The binder covers a largely helical face of its target, the molybdopterin synthase sulfur carrier subunit from Actinomycetota. This surface mixes hydrophobic side chains with acidic ones and extends onto a strand and nearby loops. The binder is an antibody Fv, numbered sequentially along each chain.

Target: MQISYYAGAADAAGLETEQLDADQLTVTELIGMLGTLHDGLAPVLTRCSLLVDGQRVDDPEELISAGSRIDVLPPFAGG

Starting design: VH: QVQLKQSGPGLVQPGGSLSITCTVSGFSLTNYFAHWVRQSPGKGLEWLGVILQGGNTKYNTPFTSRLSINKDNSKSQVFFKMNSLQSNDTAIYYCARNSKPYVPVAAYWGQGTLVTVSA VL: DIQMTQSPVILSVSPGERVSFSCRASQSVLEVLHWYQQRTNGSPRLLIKYAKTLVSGIPSRFSGSGSGTDFTLSINSVESEDIADYYCQQTLYIPFTFGAGTKLELK

Computed backbone of the complex, before any changes:
Amino acid sequence: MQISYYAGAADAAGLETEQLDADQLTVTELIGMLGTLHDGLAPVLTRCSLLVDGQRVDDPEELISAGSRIDVLPPFAGG
Amino acid sequence: QVQLKQSGPGLVQPGGSLSITCTVSGFSLTNYFAHWVRQSPGKGLEWLGVILQGGNTKYNTPFTSRLSINKDNSKSQVFFKMNSLQSNDTAIYYCARNSKPYVPVAAYWGQGTLVTVSA
Amino acid sequence: DIQMTQSPVILSVSPGERVSFSCRASQSVLEVLHWYQQRTNGSPRLLIKYAKTLVSGIPSRFSGSGSGTDFTLSINSVESEDIADYYCQQTLYIPFTFGAGTKLELK
Repeated sequence: MQISYYAGAADAAGLETEQLDADQLTVTELIGMLGTLHDGLAPVLTRCSLLVDGQRVDDPEELISAGSRIDVLPPFAGG
Repeated sequence: QVQLKQSGPGLVQPGGSLSITCTVSGFSLTNYFAHWVRQSPGKGLEWLGVILQGGNTKYNTPFTSRLSINKDNSKSQVFFKMNSLQSNDTAIYYCARNSKPYVPVAAYWGQGTLVTVSA
Repeated sequence: DIQMTQSPVILSVSPGERVSFSCRASQSVLEVLHWYQQRTNGSPRLLIKYAKTLVSGIPSRFSGSGSGTDFTLSINSVESEDIADYYCQQTLYIPFTFGAGTKLELK
């Protein structure tokens, strides 16, 4: 899956994009994974929105396909 | 079947060093994390650090200066080394594997290694 | 560091009773909280991941709930094999911190 970080999320992660060979994940698993890979990101993640293949996801149990494109948007994303 | 087998118990003098080898089977270290966690009578379970599949490490802050985690993917071994042990480092030390690639929750645990630091 | 506070320290119950274990985080960990069982002389055994997802092979009498800062592990009908210590752990923030544990004993 490909992950893109925007604005304050990119600053916290220390990069703008990365490719991970991860299996299918729930939304909650993805959040925990991102916090582990980028420990500076964990405090920001609690306030971020997630897009999976362009669609906002809010359900912690929603499944994310291994090949999905993920966008990590801080609270003021879109501007 | 996933297994993590740890080297046997250790007796360490104050100021000494601890080395534990975790030998894994049933999975590849190129695809998974390995955590180290210790358990002491006074403090319970304490996360010490992790080595990620690519070899990057993250350590609990108090241990940063004296803890080193390494691995040899071809030998299926993870190595834990801690220096400058004192009596409050007496604990059972565990290695553990994460549940699935990139997901950090520890799902498979070694049998533990009792380490005693005696004055 | 995130502090995980478990209560009570000891639960004493009869076989067949329902029990609940409490875990509170010092700040929100979302749902990134896990529950472990540890029997005497055993290694930790993952029971529940991400607050409520039952791990494969764990009996269905175990369940988890909660989000944010307050979490509960429940056993709807305690069996003698459930005598153990129970720990919560968060894995949102490094370092990944555990609670101090709750001991389950029969009678």

At the start, heavy-chain CDR-H3 lies across the target from L20 to L37, while the light chain meets T28, E29, I31, T36, A42, P43, T46, P60 and E61. All structures and outcomes here come from computation, and however plausible, none has been measured. Each variant is built on and compared with the reference, the best design so far.

## Variant 1

Is heavy-chain K100→R with light-chain K52→S likely to strengthen binding?

Prediction: No, it probably weakens it. In CDR-H3, arginine keeps lysine's salt bridge to target E29 and hydrogen bond to the Q24 backbone. In CDR-L2, the short serine hardly reaches target E61, where lysine rested. That loss is the likelier cause, though neither edit is tested alone.

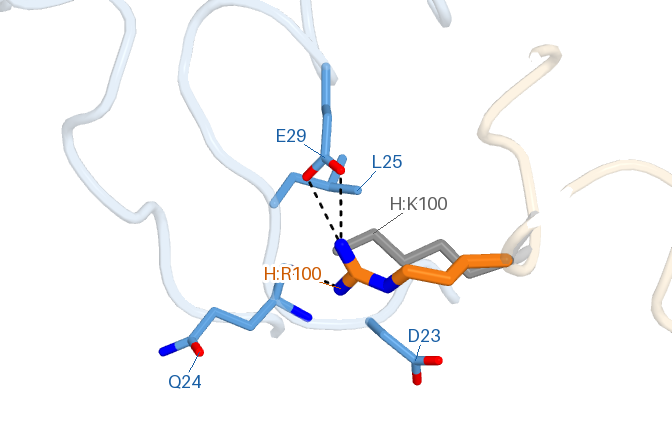
Heavy-chain K100→R near target Q24 and E29, with the old side chain gray, the new one orange and target residues blue. Throughout, dashed lines are the polar contacts of just the one model drawn; the text counts only contacts that most of the models share.

## Variant 2

True or false: heavy-chain K58→P with V103→I would outperform the reference.

Prediction: False, it would underperform. CDR-H2 proline can replace neither lysine's salt bridge to target D39 nor its hydrogen bond to the L37 backbone. Isoleucine adds target M33 to its E29 contact, but heavy-chain K100 loses its bridge to E29. The missing polar bonds probably outweigh the added packing.

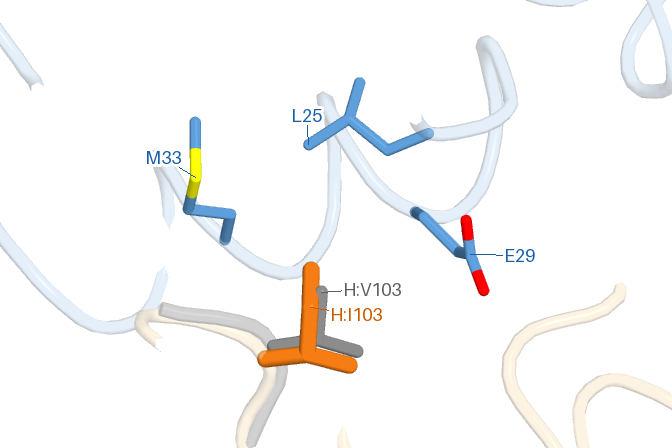
Heavy-chain V103→I beside target L25, E29 and M33.

## Variant 3

Is the variant with light-chain Y50→K and T91→R worse at binding than the reference?

Prediction: Yes, it is much worse. The CDR-L2 tyrosine lay against target T28 and E29, and the CDR-L3 threonine skimmed G32 and T36. The variant has no reliable placement, so contacts cannot explain the result, but extra positive charge is evidently not enough on this acidic surface.

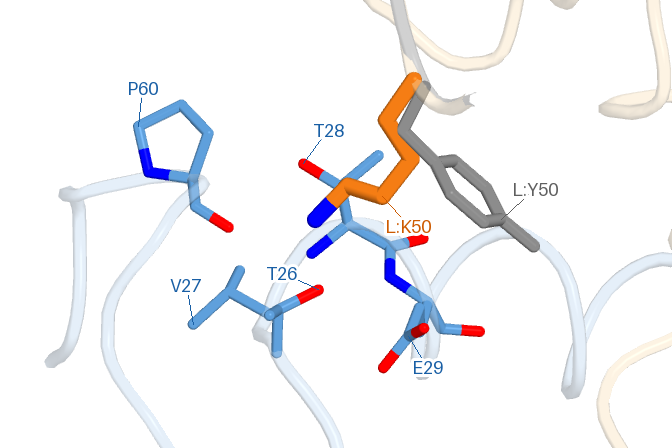
Light-chain Y50→K, overlaid on the reference pose, near target T28, E29 and P60.

## Variant 4

Is heavy-chain K100→H with light-chain Y93→T worth pursuing for binding?

Prediction: No, it binds far worse. Histidine, shorter and mostly uncharged, gives up the bonds to target Q24 and E29. In CDR-L3, threonine reaches target A42 but not P43, both of which the tyrosine covered. Either loss could contribute.

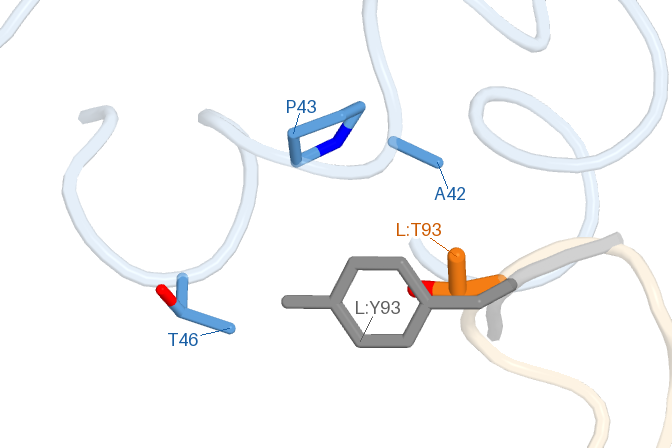
Light-chain Y93→T facing target A42, P43 and T46.

## Variant 5

Are heavy-chain P101→Y and P104→S likely to strengthen binding?

Prediction: No, they probably weaken it greatly. The first proline sat against target D23, the second against G32 and T36. No dependable pose emerges without them. Proline restricts the backbone, so replacing both may loosen CDR-H3.

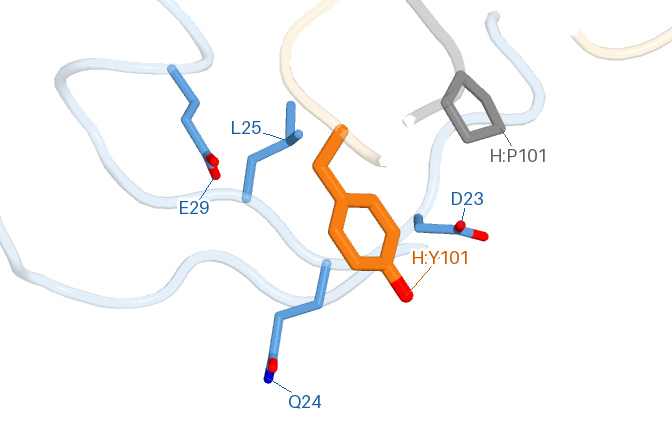
Heavy-chain P101→Y, overlaid on the reference pose, near target D23, Q24, L25 and E29.

## Variant 6

True or false: heavy-chain Y102→F with light-chain L92→P would bind better than the reference.

Prediction: False, it would fall far short. Phenylalanine still covers target L20, D21, A22 and M33, losing only L37. The CDR-L3 proline no longer skims target I31 and T46, and light-chain K52 leaves E61. These modest changes hardly explain so large a drop; proline may distort the loop.

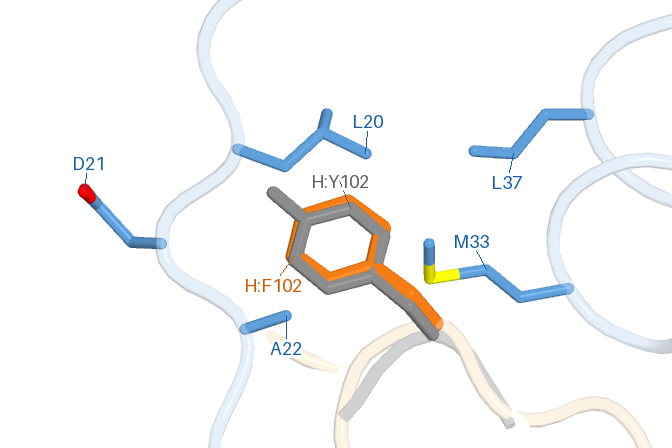
Heavy-chain Y102→F among target L20, D21, A22, M33 and L37.

## Variant 7

Does heavy-chain P101→S with light-chain L30→K bind worse than the reference?

Prediction: Yes, it is worse. Serine only brushes target D23, where proline packed. In CDR-L1, lysine keeps leucine's contacts with target I31 and T46, but brings a charge to uncharged partners, probably a poor match. Light-chain K49 and K52 also lose target E29 and E61, respectively.

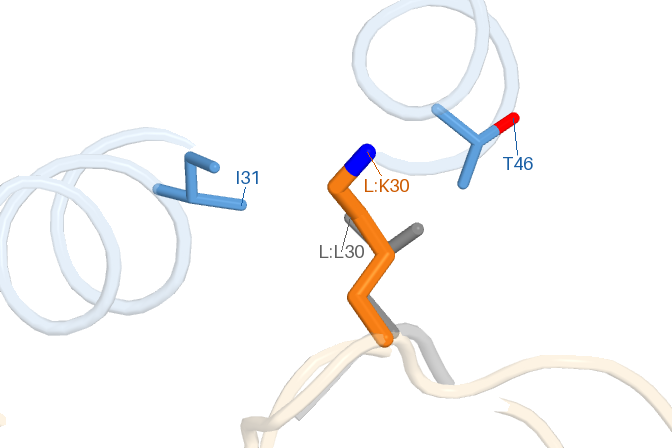
Light-chain L30→K against target I31 and T46.

## Variant 8

Are heavy-chain P101→V and Y102→V, with light-chain Y93→W, worth pursuing?

Prediction: No, the variant binds worse. Heavy-chain V101 loses target D23, and V102 retains only M33 from the broad patch that tyrosine covered. Tryptophan keeps target A42 and P43. Light-chain L92 and I94 gain some packing, apparently too little to replace the CDR-H3 ring.

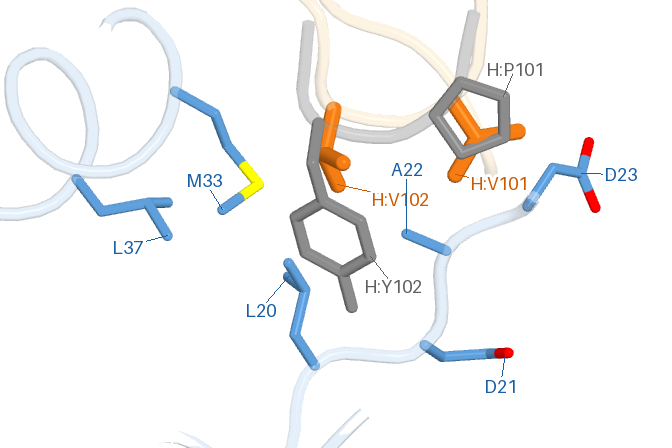
Heavy-chain Y102→V and P101→V near target L20, D21, A22, D23, M33 and L37.

## Variant 9

Is heavy-chain F33→M with light-chain L30→F likely to strengthen binding?

Prediction: Yes, likely. In CDR-H1, flexible methionine settles against target T36, which phenylalanine only grazed. The new light-chain ring keeps target I31 and T46, and light-chain L92 gains I31. Closer nonpolar packing may explain the gain, despite light-chain K49 losing its bridge to target E29 and heavy-chain Y102 losing L37. Both edits enter the reference.

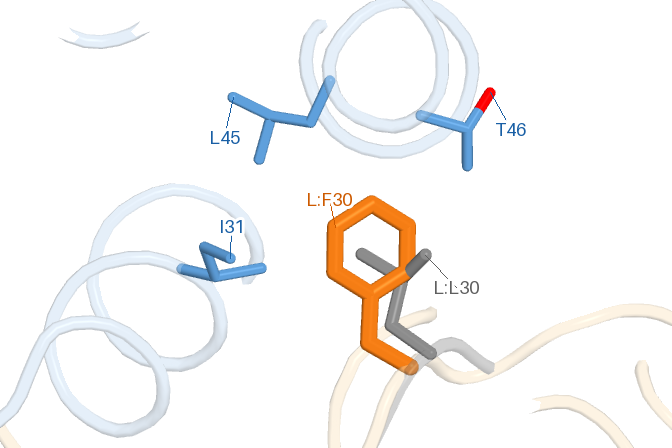
Light-chain L30→F beside target I31, L45 and T46.

## Variant 10

True or false: heavy-chain P104→V with light-chain Y93→F would outperform the reference in binding.

Prediction: True, it would outperform it. Valine trades target G32 for hydrophobic M33 while keeping T36, and phenylalanine covers A42 and P43 without needing a hydroxyl. Heavy-chain M33 now meets target M33, and light-chain L92 meets A42. This packing seems to outweigh heavy-chain K100 losing target Q24 and E29, and P101 losing D23. Both edits are carried forward.

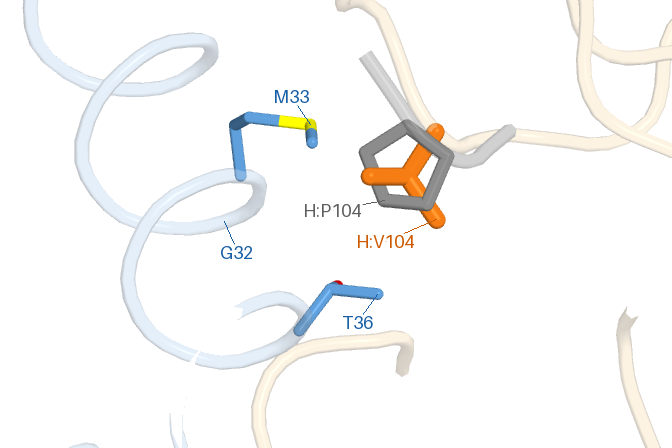
Heavy-chain P104→V near target G32, M33 and T36.

## Variant 11

Is the variant with heavy-chain V103→H and V104→F a worse binder than the reference?

Prediction: Yes, by a wide margin. Histidine adds target M33 to its E29 contact, but heavy-chain F104 and M33 both lose that methionine. Light-chain T91 and L92 gain backbone hydrogen bonds to target T36, to no avail. The rings may be too bulky for the space the valines filled.

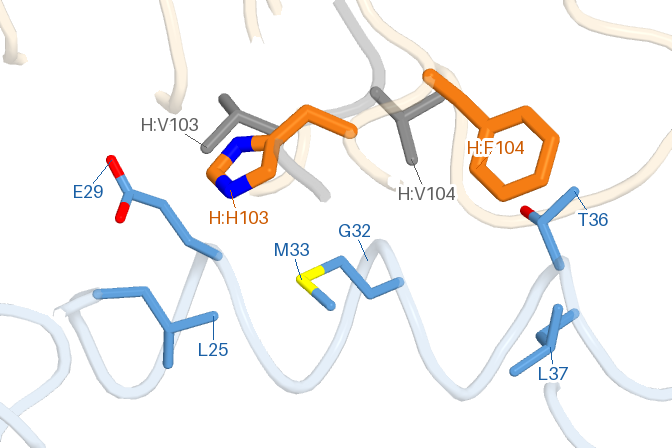
Heavy-chain V104→F and V103→H around target E29, G32, M33 and T36.

## Variant 12

Are heavy-chain K100→R and Y102→F, with light-chain F30→L, worth pursuing?

Prediction: Yes, the variant binds better. Arginine restores the bonds to target E29 and the Q24 backbone, plausibly through its longer reach. Phenylalanine keeps tyrosine's coverage of target L20, D21, A22, L25 and M33. Light-chain L30 gives up target L45 but holds I31 and T46, and light-chain F93 gains T46.

All three edits enter the reference. Both heavy-chain edits appeared in variants 1 and 6, which suggests that their partners or the surrounding sequence caused those setbacks.

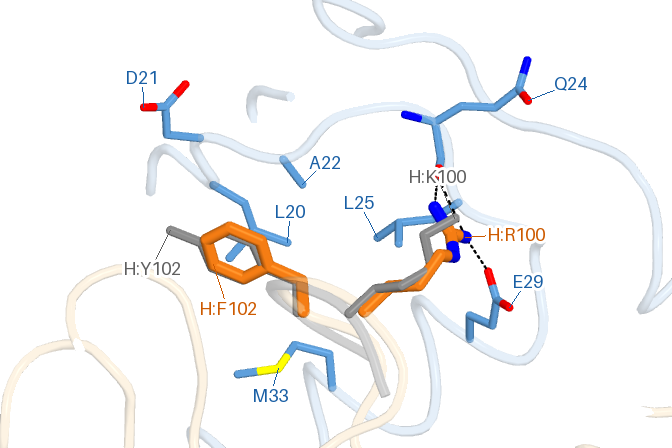
Heavy-chain Y102→F and K100→R near target L20, A22, Q24, L25, E29 and M33.

## Variant 13

Is heavy-chain V104→I with light-chain F93→Y likely to strengthen binding?

Prediction: No, it probably weakens it. Isoleucine touches target T36 as well as M33, whereas tyrosine keeps A42 and P43 but loses T46. The hydroxyl may be unwelcome, or the isoleucine too large; the pairing cannot separate these explanations.

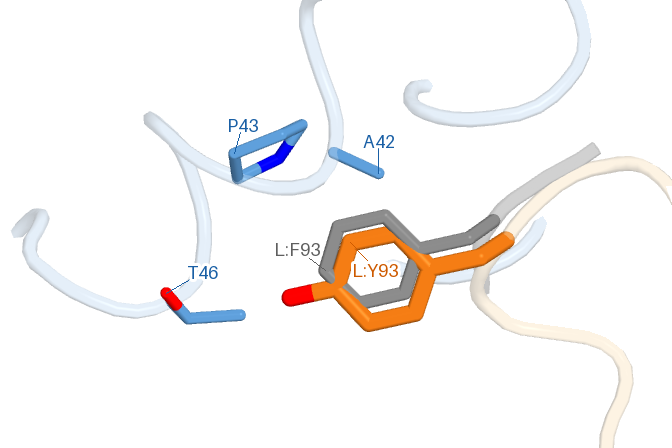
Light-chain F93→Y facing target A42, P43 and T46.

## Variant 14

True or false: heavy-chain K58→S with light-chain L92→G would bind better than the reference.

Prediction: False, it would underperform badly. Lysine's bonds to target D39 and L37 vanish, as does leucine's packing on A42. The antibody moves to a different pose, with serine grazing target L51 and L73, and glycine P74 and P75. The original side chains may help fix its position.

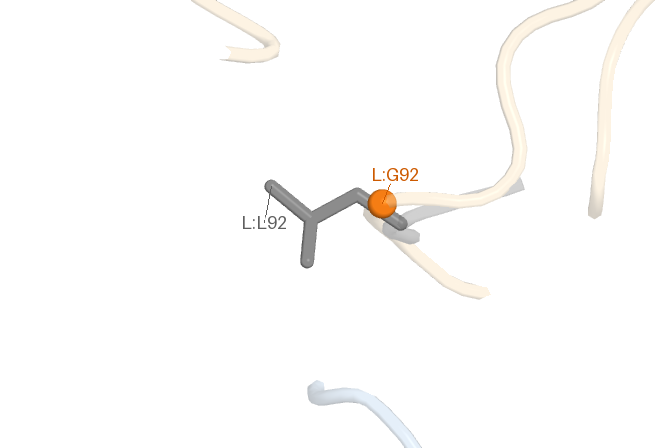
Light-chain L92→G, with the reference binder overlaid on the new pose and no target residue close enough to draw.

## Variant 15

Does heavy-chain R100→Y with light-chain F93→L bind worse than the reference?

Prediction: Yes, far worse. Tyrosine cannot form the salt bridge to target E29 and loses the Q24 hydrogen bond too. Leucine keeps target A42 and P43 but not T46. As in variant 4, removing the charge at heavy-chain 100 accompanies a large drop, though again alongside a second edit.

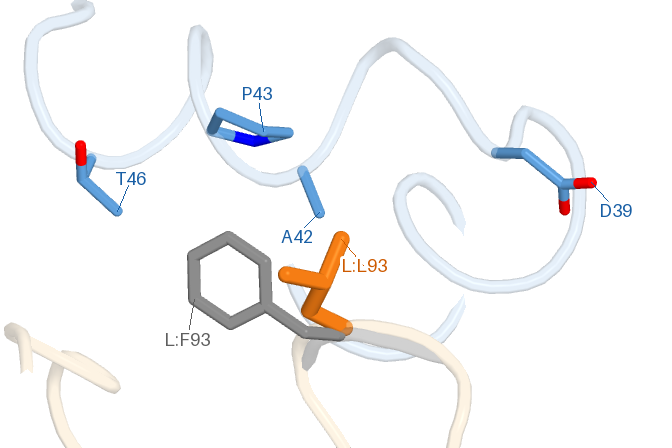
Light-chain F93→L near target D39, A42, P43 and T46.

## Variant 16

Are light-chain F93→M and F96→Q worth pursuing?

Prediction: Not for binding, which is about unchanged. Methionine holds target A42 and P43 but not T46, glutamine loses the ring's contact with T36, and light-chain L92 leaves A42. These contacts seem dispensable here, so losing T46 is unlikely to explain variants 13 and 15 by itself. The reference stands.

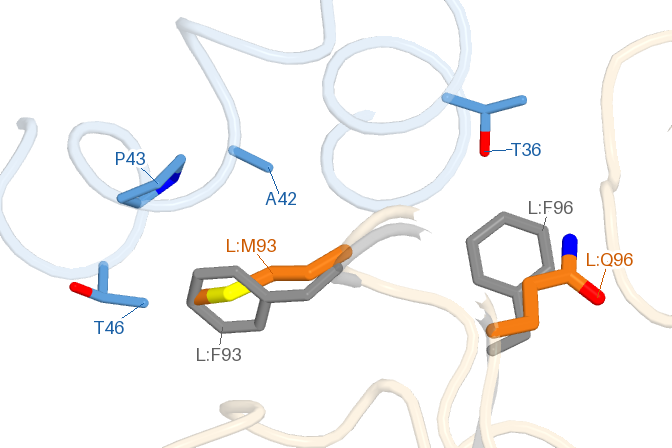
Light-chain F93→M and F96→Q near target T36, A42, P43 and T46.

## Variant 17

Are light-chain T91→D and F96→Y likely to strengthen binding?

Prediction: No, they are probably neutral. Aspartate only skims target G32 and T36, as threonine did. Tyrosine turns packing on T36 into a hydrogen bond, and light-chain L92 gains target I31. A new hydrogen bond may merely replace one with water. Neither edit is kept.

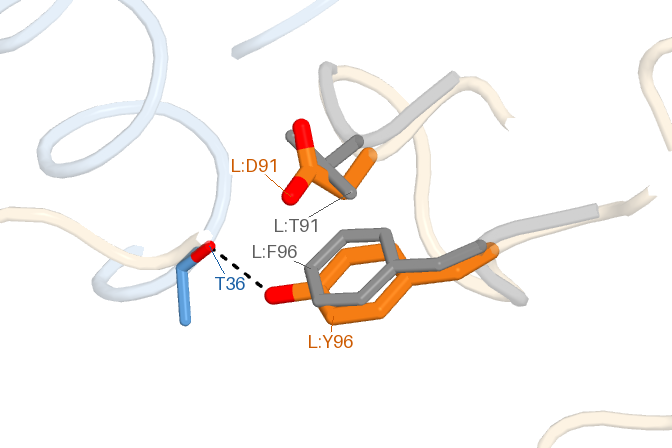
Light-chain T91→D and F96→Y beside target T36.

## Variant 18

True or false: heavy-chain P101→G with light-chain F93→W would outperform the reference in binding.

Prediction: False, it would do far worse. Glycine loses proline's faint touch on target L25. Tryptophan keeps A42 and P43 but loses T46, while light-chain V32 and L92 gain target G32 and I31. Contacts explain little here; glycine may slacken CDR-H3, or tryptophan may crowd its site.

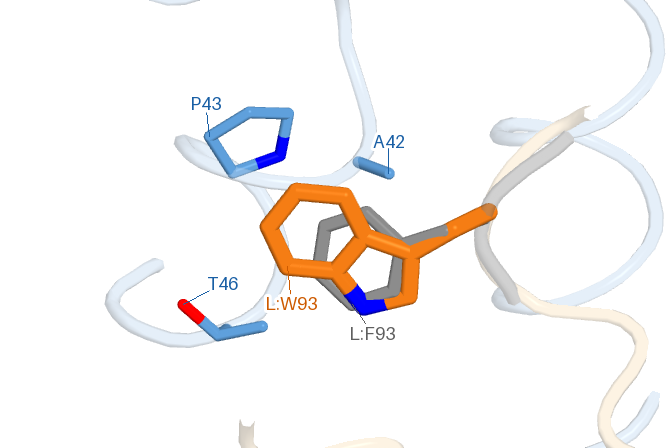
Light-chain F93→W facing target A42, P43 and T46.

## The overall design

Variant 12 is the best design, predicted to bind far better than the start. It carries heavy-chain F33→M, K100→R, Y102→F and P104→V, plus light-chain Y93→F; light-chain 30 has returned to leucine.

Final design: VH: QVQLKQSGPGLVQPGGSLSITCTVSGFSLTNYMAHWVRQSPGKGLEWLGVILQGGNTKYNTPFTSRLSINKDNSKSQVFFKMNSLQSNDTAIYYCARNSRPFVVVAAYWGQGTLVTVSA VL: DIQMTQSPVILSVSPGERVSFSCRASQSVLEVLHWYQQRTNGSPRLLIKYAKTLVSGIPSRFSGSGSGTDFTLSINSVESEDIADYYCQQTLFIPFTFGAGTKLELK

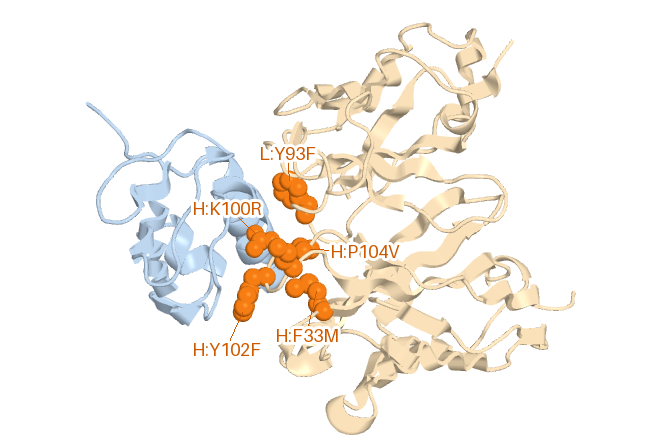
The whole final complex, with the target pale blue, the binder pale orange and side chains that differ from the start as orange spheres.

## What the target wants

Because edits were always combined, each preference is an inference. The predictions favor a hydrophobic center around target M33: an aromatic ring at heavy-chain 102 that also covers target L20 to A22 and L25, valine at heavy-chain 104, and methionine at heavy-chain 33. Heavy-chain V103 sits alongside, against target E29.

Around that center, they favor positive side chains with specific acidic partners: heavy-chain R100 for target E29, heavy-chain K58 for D39, and light-chain K52 for E61. They also favor light-chain Y50 over target T28 and E29, a hydrophobic residue at light-chain 30 for I31 and T46, and phenylalanine, or possibly methionine, at light-chain 93 for A42 and P43. Light-chain 96 appears tolerant.

The changes to avoid, on these predictions, are removing those positive charges, replacing heavy-chain P101, enlarging heavy-chain 103 and 104, shrinking the ring at heavy-chain 102, putting proline or glycine at light-chain 92, and adding positive charge at light-chain 30, 50 or 91.